The target is an Hpt domain-containing protein from Undibacterium.

Target sequence: MPAFNYAAALQAADPEIIDIMAAPFLAALPQYLQDIETAASEQRHSDLRRHAHTLKGLAGNFGAEPIVSLSHTIEELGKQEQSAEAQPLLTTLKNELREFITVLSASA

Starting nanobody, numbered sequentially along the chain: QVQLVESGGGLVQAGGSLTLSCVASGRTSSVDAMGWFRQAPGKEREFVAAILRFLDPTNYADSVKGRFTISRDDAKNTVYLQMNSLKPEETAVYYCAAKNANRLRRNVSGYKYWGQGTQVTVSS

This is the structural model for those sequences.
Amino acid sequence: MPAFNYAAALQAADPEIIDIMAAPFLAALPQYLQDIETAASEQRHSDLRRHAHTLKGLAGNFGAEPIVSLSHTIEELGKQEQSAEAQPLLTTLKNELREFITVLSASA
Amino acid sequence: QVQLVESGGGLVQAGGSLTLSCVASGRTSSVDAMGWFRQAPGKEREFVAAILRFLDPTNYADSVKGRFTISRDDAKNTVYLQMNSLKPEETAVYYCAAKNANRLRRNVSGYKYWGQGTQVTVSS
Repeated sequence: MPAFNYAAALQAADPEIIDIMAAPFLAALPQYLQDIETAASEQRHSDLRRHAHTLKGLAGNFGAEPIVSLSHTIEELGKQEQSAEAQPLLTTLKNELREFITVLSASA
Repeated sequence: QVQLVESGGGLVQAGGSLTLSCVASGRTSSVDAMGWFRQAPGKEREFVAAILRFLDPTNYADSVKGRFTISRDDAKNTVYLQMNSLKPEETAVYYCAAKNANRLRRNVSGYKYWGQGTQVTVSS
């Protein structure tokens, strides 16, 4: 699959939503990732499901589909009490977040 | 408050390389972004590169892409600028800058903390 184009996704999104949501999302994102990592490493299934669900919804506001898809998979692993299986997905999630943040945080 | 101290400037031949360092001290836990700007004589301070602490995303001025690399060492509160294939027009005072927002903006006004600068001179 070709690499996802986050810049194109942001151009297609509602610019008023992007203007309002970007700063609070970027400010909170380190905590969202930490919560997912901690829940996965400590196998806190309900917490993992909840935190992944939150990230999924927030990423969706920006059209960040690879992050939405990864978050959905992690959410499902939490629901199935298979939280340890989320660990390999966290590396991919971080790479996608880095690519998305590069685009989102540099826009102005 | 945050203090920034640059080092590594000097004289280098065109085509040469130089590494700048910027050490942050003070309330560094609030620093989310660090970057480099430069100011040639008679010109305005211009953006060179920036990096975020979270996941190390980077932003570069078009004129330096592919030649300069910004990086950081979180344990040392230090940001580096590796400058390769230097050109005489890159002679300038290079300034380290920092801010407490998770953004890679290029504008000078977005950066709250500044170092005193280090001179880079590229001879032809």

Nothing here was measured: all structures and effects on binding are model predictions.

Round 1 makes Phe54Tyr + Pro57Asp in the binder's CDR2. Phe54 rests against target Leu29, Pro30, Leu33 and Ile101, and Pro57 against target Arg98, Ile101 and Thr102. The pair ranks lower, and the model cannot place the binder reliably. Both mutations bring polar groups to largely nonpolar contacts, which may be the cost.

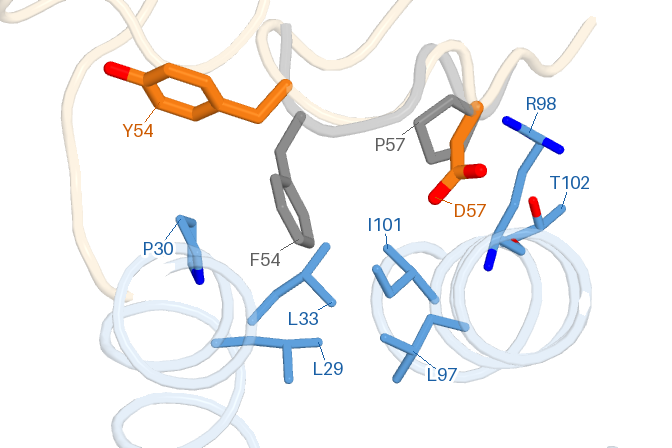
Phe54Tyr + Pro57Asp overlaid on the earlier pose near target Leu29, Leu33 and Ile101, with old side chains gray, new ones orange and target residues blue. Dashes in these pictures mark polar contacts in a single prediction; some don't hold up in repeat predictions, and the text doesn't count them.

Round 2 tries Pro57Tyr + Asn102Met, replacing the same proline and a CDR3 asparagine that touches target Leu26 and hydrogen-bonds to its backbone. The predicted effect is negative, with no dependable pose. Tyrosine lacks proline's rigidity and methionine cannot make that bond, so either could be responsible.

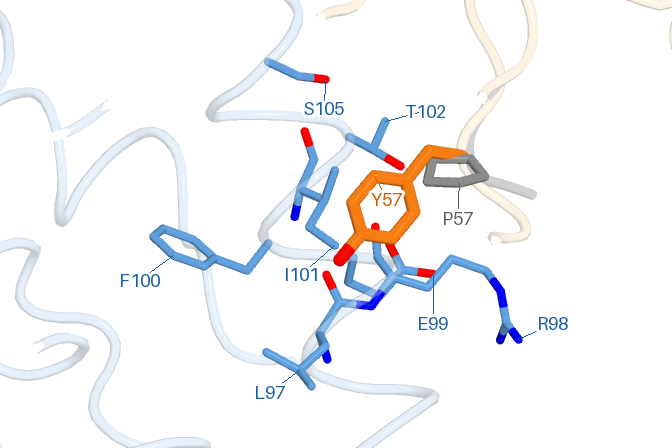
Pro57Tyr overlaid on the earlier pose near target Arg98, Ile101 and Thr102.

Round 3 is Leu55Phe + Arg103Lys. In CDR2, Leu55 lies against target Lys94, Leu97 and Arg98, with a backbone hydrogen bond to Arg98. In CDR3, Arg103 touches target Leu26 and Ser105 and bonds to the backbone of target Ser105 and Ser107. The variant ranks lower and its placement is uncertain. The ring may fit poorly, or lysine may not reproduce arginine's bonds.

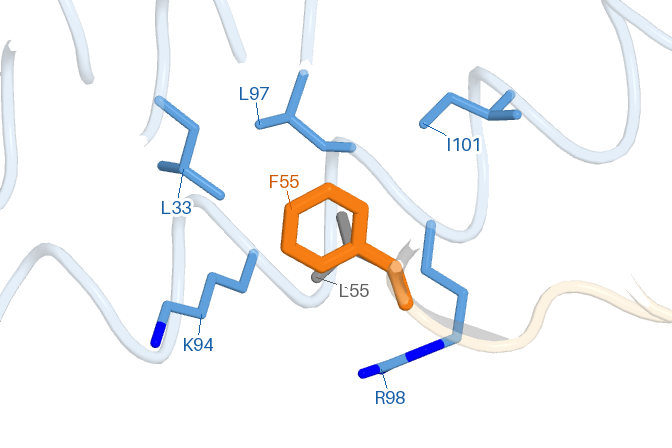
Leu55Phe overlaid on the earlier pose near target Lys94, Leu97 and Arg98.

In round 4, Leu55Gln + Arg105Ser changes that leucine and a CDR3 arginine that only grazes target Ser105. This is computed to be unfavorable, and no clear pose emerges. A polar amide beside target Leu97 is a plausible cause.

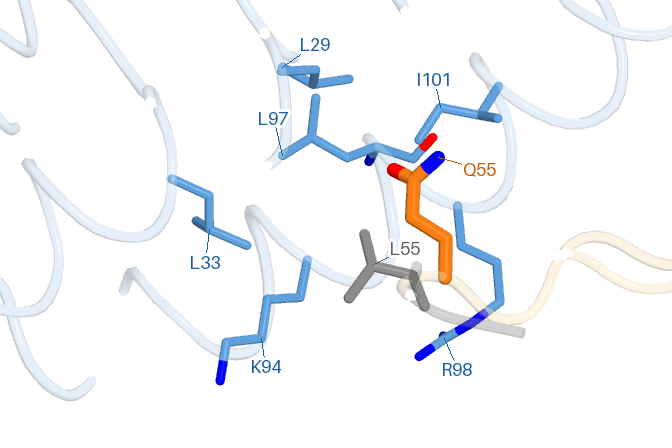
Leu55Gln overlaid on the earlier pose near target Leu33, Leu97 and Arg98.

Round 5 combines Leu55Tyr + Pro57Glu, at two positions that both touch target Arg98. It is predicted to be harmful, leaving the binding mode unresolved. Glutamate could in principle pair with that arginine, but the compact, nonpolar originals seem to suit this helix better.

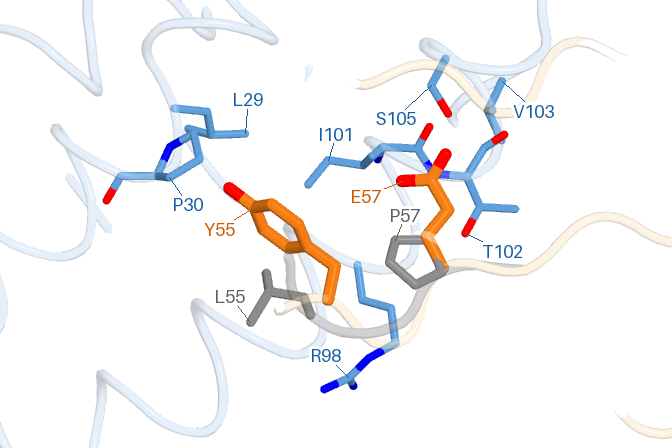
Leu55Tyr + Pro57Glu overlaid on the earlier pose near target Arg98, Ile101 and Thr102.

Round 6 introduces Asp32Asn + Arg106Lys, in CDR1 and CDR3, where neither old residue has a steady target contact. The variant ranks higher and becomes the best design so far. Neither new residue holds a contact either, and binder Asn102 loses its bond to target Leu26, so the contacts do not explain the gain.

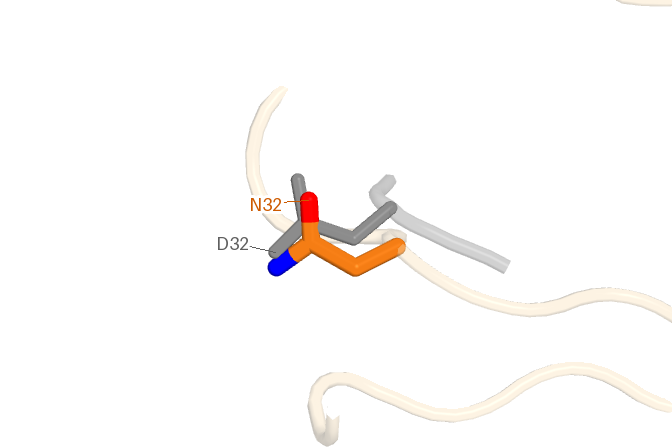
Asp32Asn, with no target residue near enough to draw.

Round 7 adds Ala33Asn + Arg103Met. Ala33, in CDR1, has no regular target partner, while Arg103 now touches target Ser105 and bonds to the backbone of target Ser107. The predicted effect is positive, and both mutations are kept. Met103 reaches target Asp19, Leu26 and Leu104, and Asn33 has no steady contact. Binder Leu52 gains target Ile101, while binder Leu104 loses target Ala106. A flexible nonpolar chain plausibly suits the two target leucines, though Asn33 may contribute indirectly.

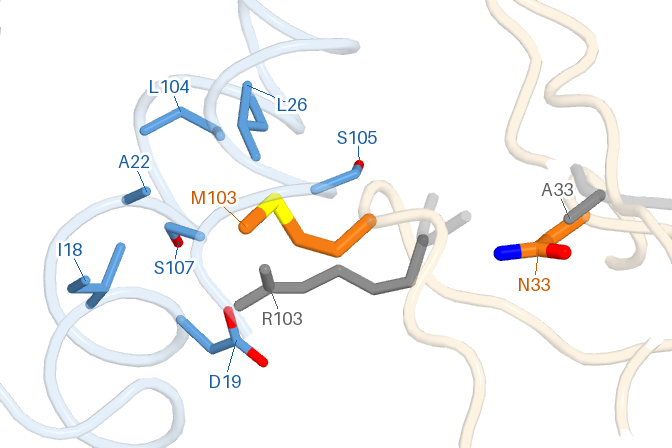
Ala33Asn + Arg103Met, with target Asp19, Leu26 and Leu104.

Round 8 tests Leu55Phe + Leu104Ile. Leu55 touches target Lys94 and Leu97 and bonds to Arg98; Leu104, in CDR3, touches target Ser105 and bonds to it through its own backbone. The result ranks far lower, and the binder shifts. Phe55 meets target Leu33, Lys94, Arg98 and Ile101 without the hydrogen bond, while Ile104 makes a backbone bond to target Ser105. Binder Phe54 loses target Leu33 and Pro57 loses Arg98, suggesting that the larger ring displaces its neighbors.

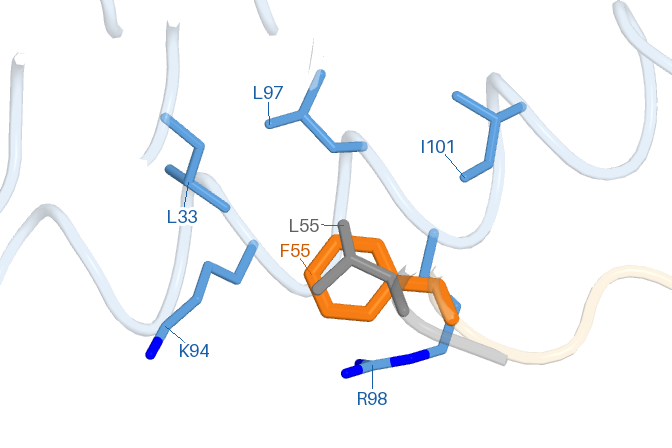
Leu55Phe among target Leu33, Lys94, Leu97, Arg98 and Ile101.

Round 9 makes Asn102Glu + Leu104Pro, at CDR3 residues touching target Leu26 and Ser105, respectively. The pair is computed to be strongly unfavorable. Both contacts persist, but position 104 loses its hydrogen bond, and binder Met103 loses target Asp19. A negative charge beside the nonpolar Leu26 may be costly.

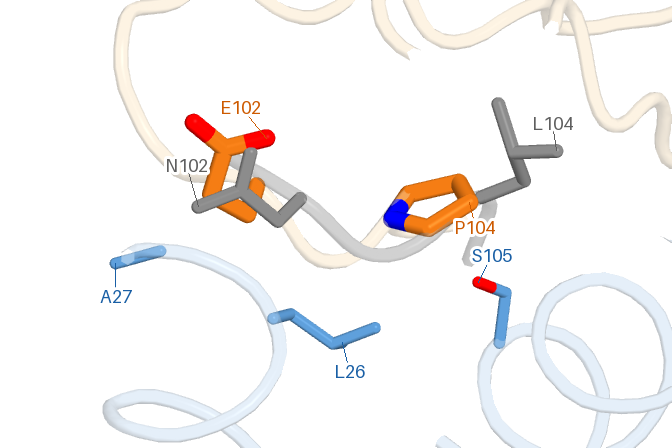
Asn102Glu + Leu104Pro beside target Leu26, Ala27 and Ser105.

Round 10 is Met34Val + Leu104Pro, changing a CDR1 methionine with no steady target contact and the leucine against target Ser105. It ranks much lower, without a trustworthy pose. Position 34 usually faces a nanobody's core, so valine might disturb the support for the loops.

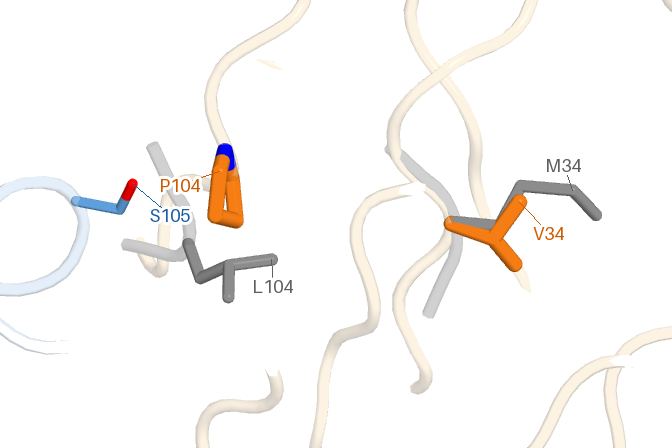
Met34Val + Leu104Pro, with target Ser105.

Round 11 is Lys99Asn + Leu104Pro, changing a CDR3 lysine with no steady target contact and the same leucine against target Ser105. It is predicted to be very helpful and becomes the best design so far. Pro104 rests on target Ser105 without the hydrogen bond, and Asn99 has no lasting contact. CDR2 gains ground: Leu55 reaches target Leu33, Pro57 touches target Thr102, and the backbone of Thr58 bonds to that threonine. Binder Leu52 loses target Ile101, and binder Met103 and Arg105 lose their contact and salt bridge with target Asp19. The mutations may reshape CDR3 so that CDR2 seats better. Since the proline also appears in two much poorer variants, its partner mutation evidently matters.

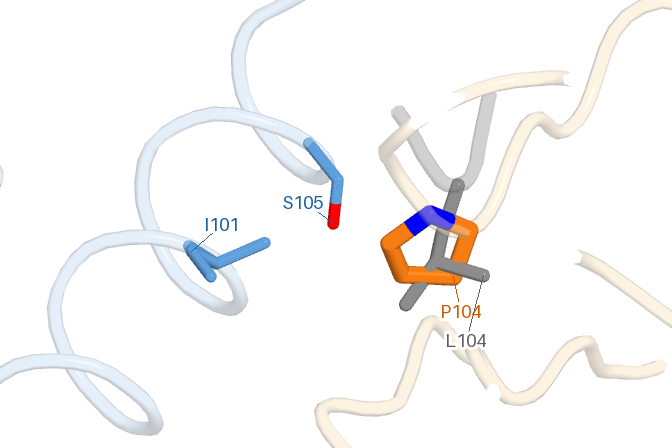
Leu104Pro beside target Ile101 and Ser105.

Round 12 tries Leu55Val + Lys106Val. Leu55 now touches target Leu33, Lys94 and Leu97 and bonds to Arg98, while Lys106 bonds to the backbone of target Ala106 and Ala108. The predicted effect is strongly negative, with no reliable placement. Valine probably has too little reach at 55, and it has no amine to make those bonds at 106.

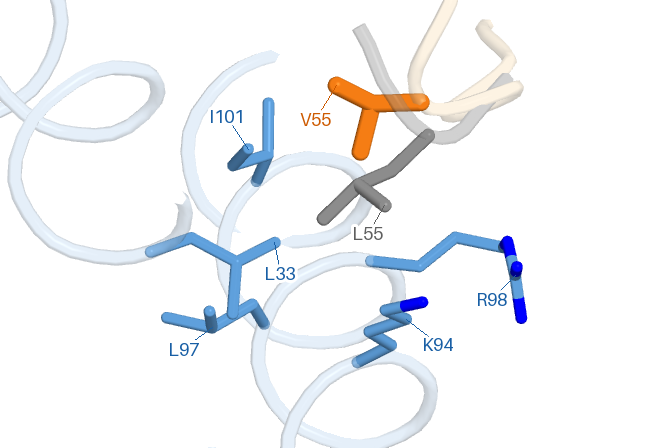
Leu55Val overlaid on the earlier pose near target Leu33, Lys94 and Leu97.

In round 13, Leu55Ile + Pro57Thr alters that leucine and the proline lying on target Arg98, Ile101 and Thr102. The variant ranks far lower, and its pose is uncertain. Isoleucine is as large and nonpolar as leucine, so side-chain shape or the lost proline may be what counts.

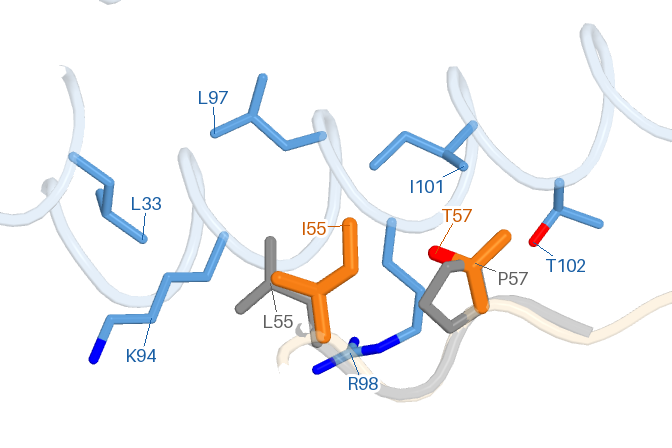
Leu55Ile + Pro57Thr overlaid on the earlier pose near target Leu97, Arg98 and Ile101.

Round 14 makes Asp56Gly + Pro104Ile. Asp56, in CDR2, only brushes target Arg98, and Pro104 sits on target Ser105. This is predicted to be very harmful. Gly56 still brushes Arg98, but Ile104 hardly reaches Ser105. Binder Leu55 loses target Leu33, and binder Thr58 and Asn59 lose their bonds to target Thr102 and Ser105. Both mutations give the backbone more freedom, which may loosen the loops.

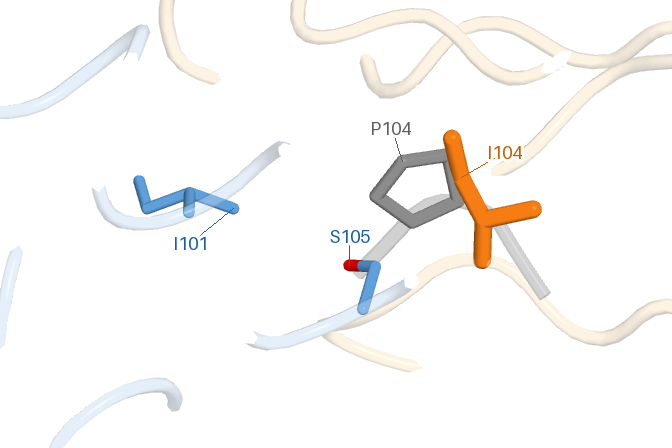
Pro104Ile beside target Ile101 and Ser105.

Round 15 pairs Leu55Val + Pro104Tyr, replacing the leucine against target Leu33, Lys94 and Leu97 and the proline on target Ser105. The combination is computed to be highly unfavorable, and the model settles on no firm pose. Valine may again fall short, or tyrosine may not hold the CDR3 shape.

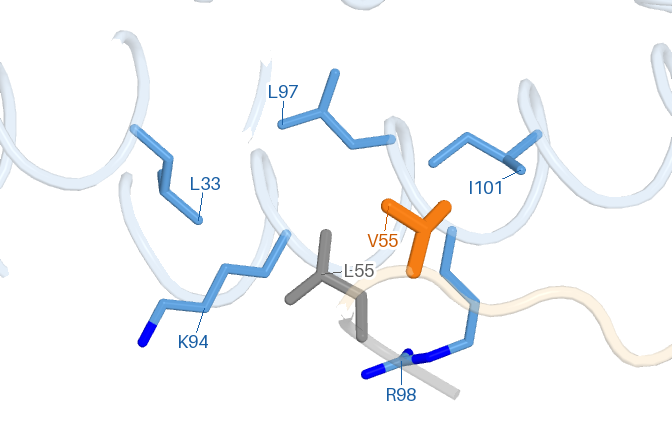
Leu55Val overlaid on the earlier pose near target Leu33, Leu97 and Arg98.

Round 16 tests Asn102Ile + Met103Thr. Asn102 touches target Leu26 and Ala27, and Met103 spans target Leu26, Leu104 and Ser105. The design ranks much lower. Ile102 meets target Ala23 and Leu26, but Thr103 makes only glancing contacts, and binder Thr58 loses its bond to target Thr102. Threonine is probably too short to cover the patch that methionine fills.

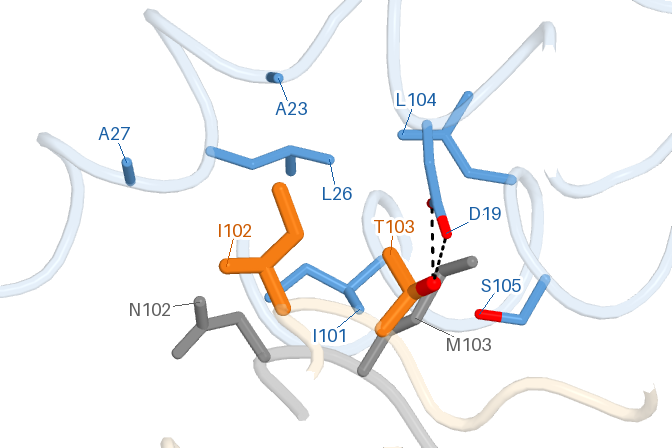
Asn102Ile + Met103Thr near target Ala23, Leu26, Leu104 and Ser105.

Round 17 makes Pro57Thr + Asn59Tyr in CDR2. Pro57 lies on target Arg98, Ile101 and Thr102, and Asn59 bonds to the backbone of target Ser105. The predicted effect is sharply negative. Thr57 keeps Arg98 and Ile101 but loses Thr102, as does binder Thr58, and Tyr59 finds no steady contact. This stretch of the loop appears to lose its hold on the helix.

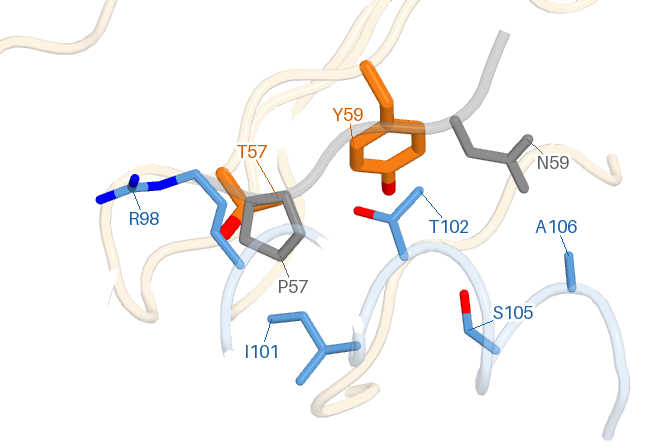
Pro57Thr + Asn59Tyr near target Arg98, Ile101, Thr102 and Ser105.

The best design overall comes from round 11 and carries Asp32Asn + Ala33Asn + Lys99Asn + Arg103Met + Leu104Pro + Arg106Lys. It ranks far higher than the start, and its interface is predicted with confidence.

Final sequence: QVQLVESGGGLVQAGGSLTLSCVASGRTSSVNNMGWFRQAPGKEREFVAAILRFLDPTNYADSVKGRFTISRDDAKNTVYLQMNSLKPEETAVYYCAANNANMPRKNVSGYKYWGQGTQVTVSS

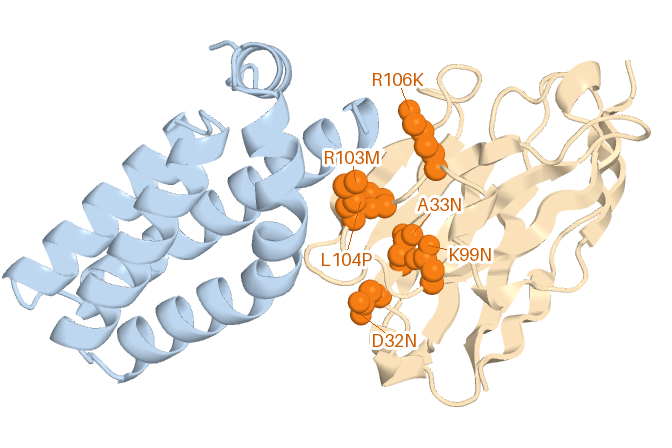
The final complex, with the target pale blue, the binder pale orange and side chains that differ from the start as orange spheres.

The predictions favor nonpolar side chains of particular shapes against this target's helices. In CDR2, these are Phe54 on target Leu29, Pro30, Leu33 and Ile101; Leu55 on target Leu33, Lys94 and Leu97; and Pro57 on target Arg98, Ile101 and Thr102. Hydrogen bonds involving backbone atoms support them, from binder Leu55, Thr58 and Asn59 to target Arg98, Thr102 and Ser105, respectively.

In CDR3, they favor the small, neutral Asn102 beside target Leu26 and Ala27, the long, nonpolar Met103 across target Leu26 and Leu104, and Lys106 bonding to the backbone at the target's C-terminal end. Binder Pro104 on target Ser105 is favored in company with Asn99. Binder Asn32 and Asn33 are also retained, without steady contacts.

The predictions argue against aromatic, polar or beta-branched replacements for binder Leu55, against giving up binder Pro57 or Pro104, and against a short side chain at binder position 103. Every mutation was tried in a pair, so these preferences for single positions remain inferences.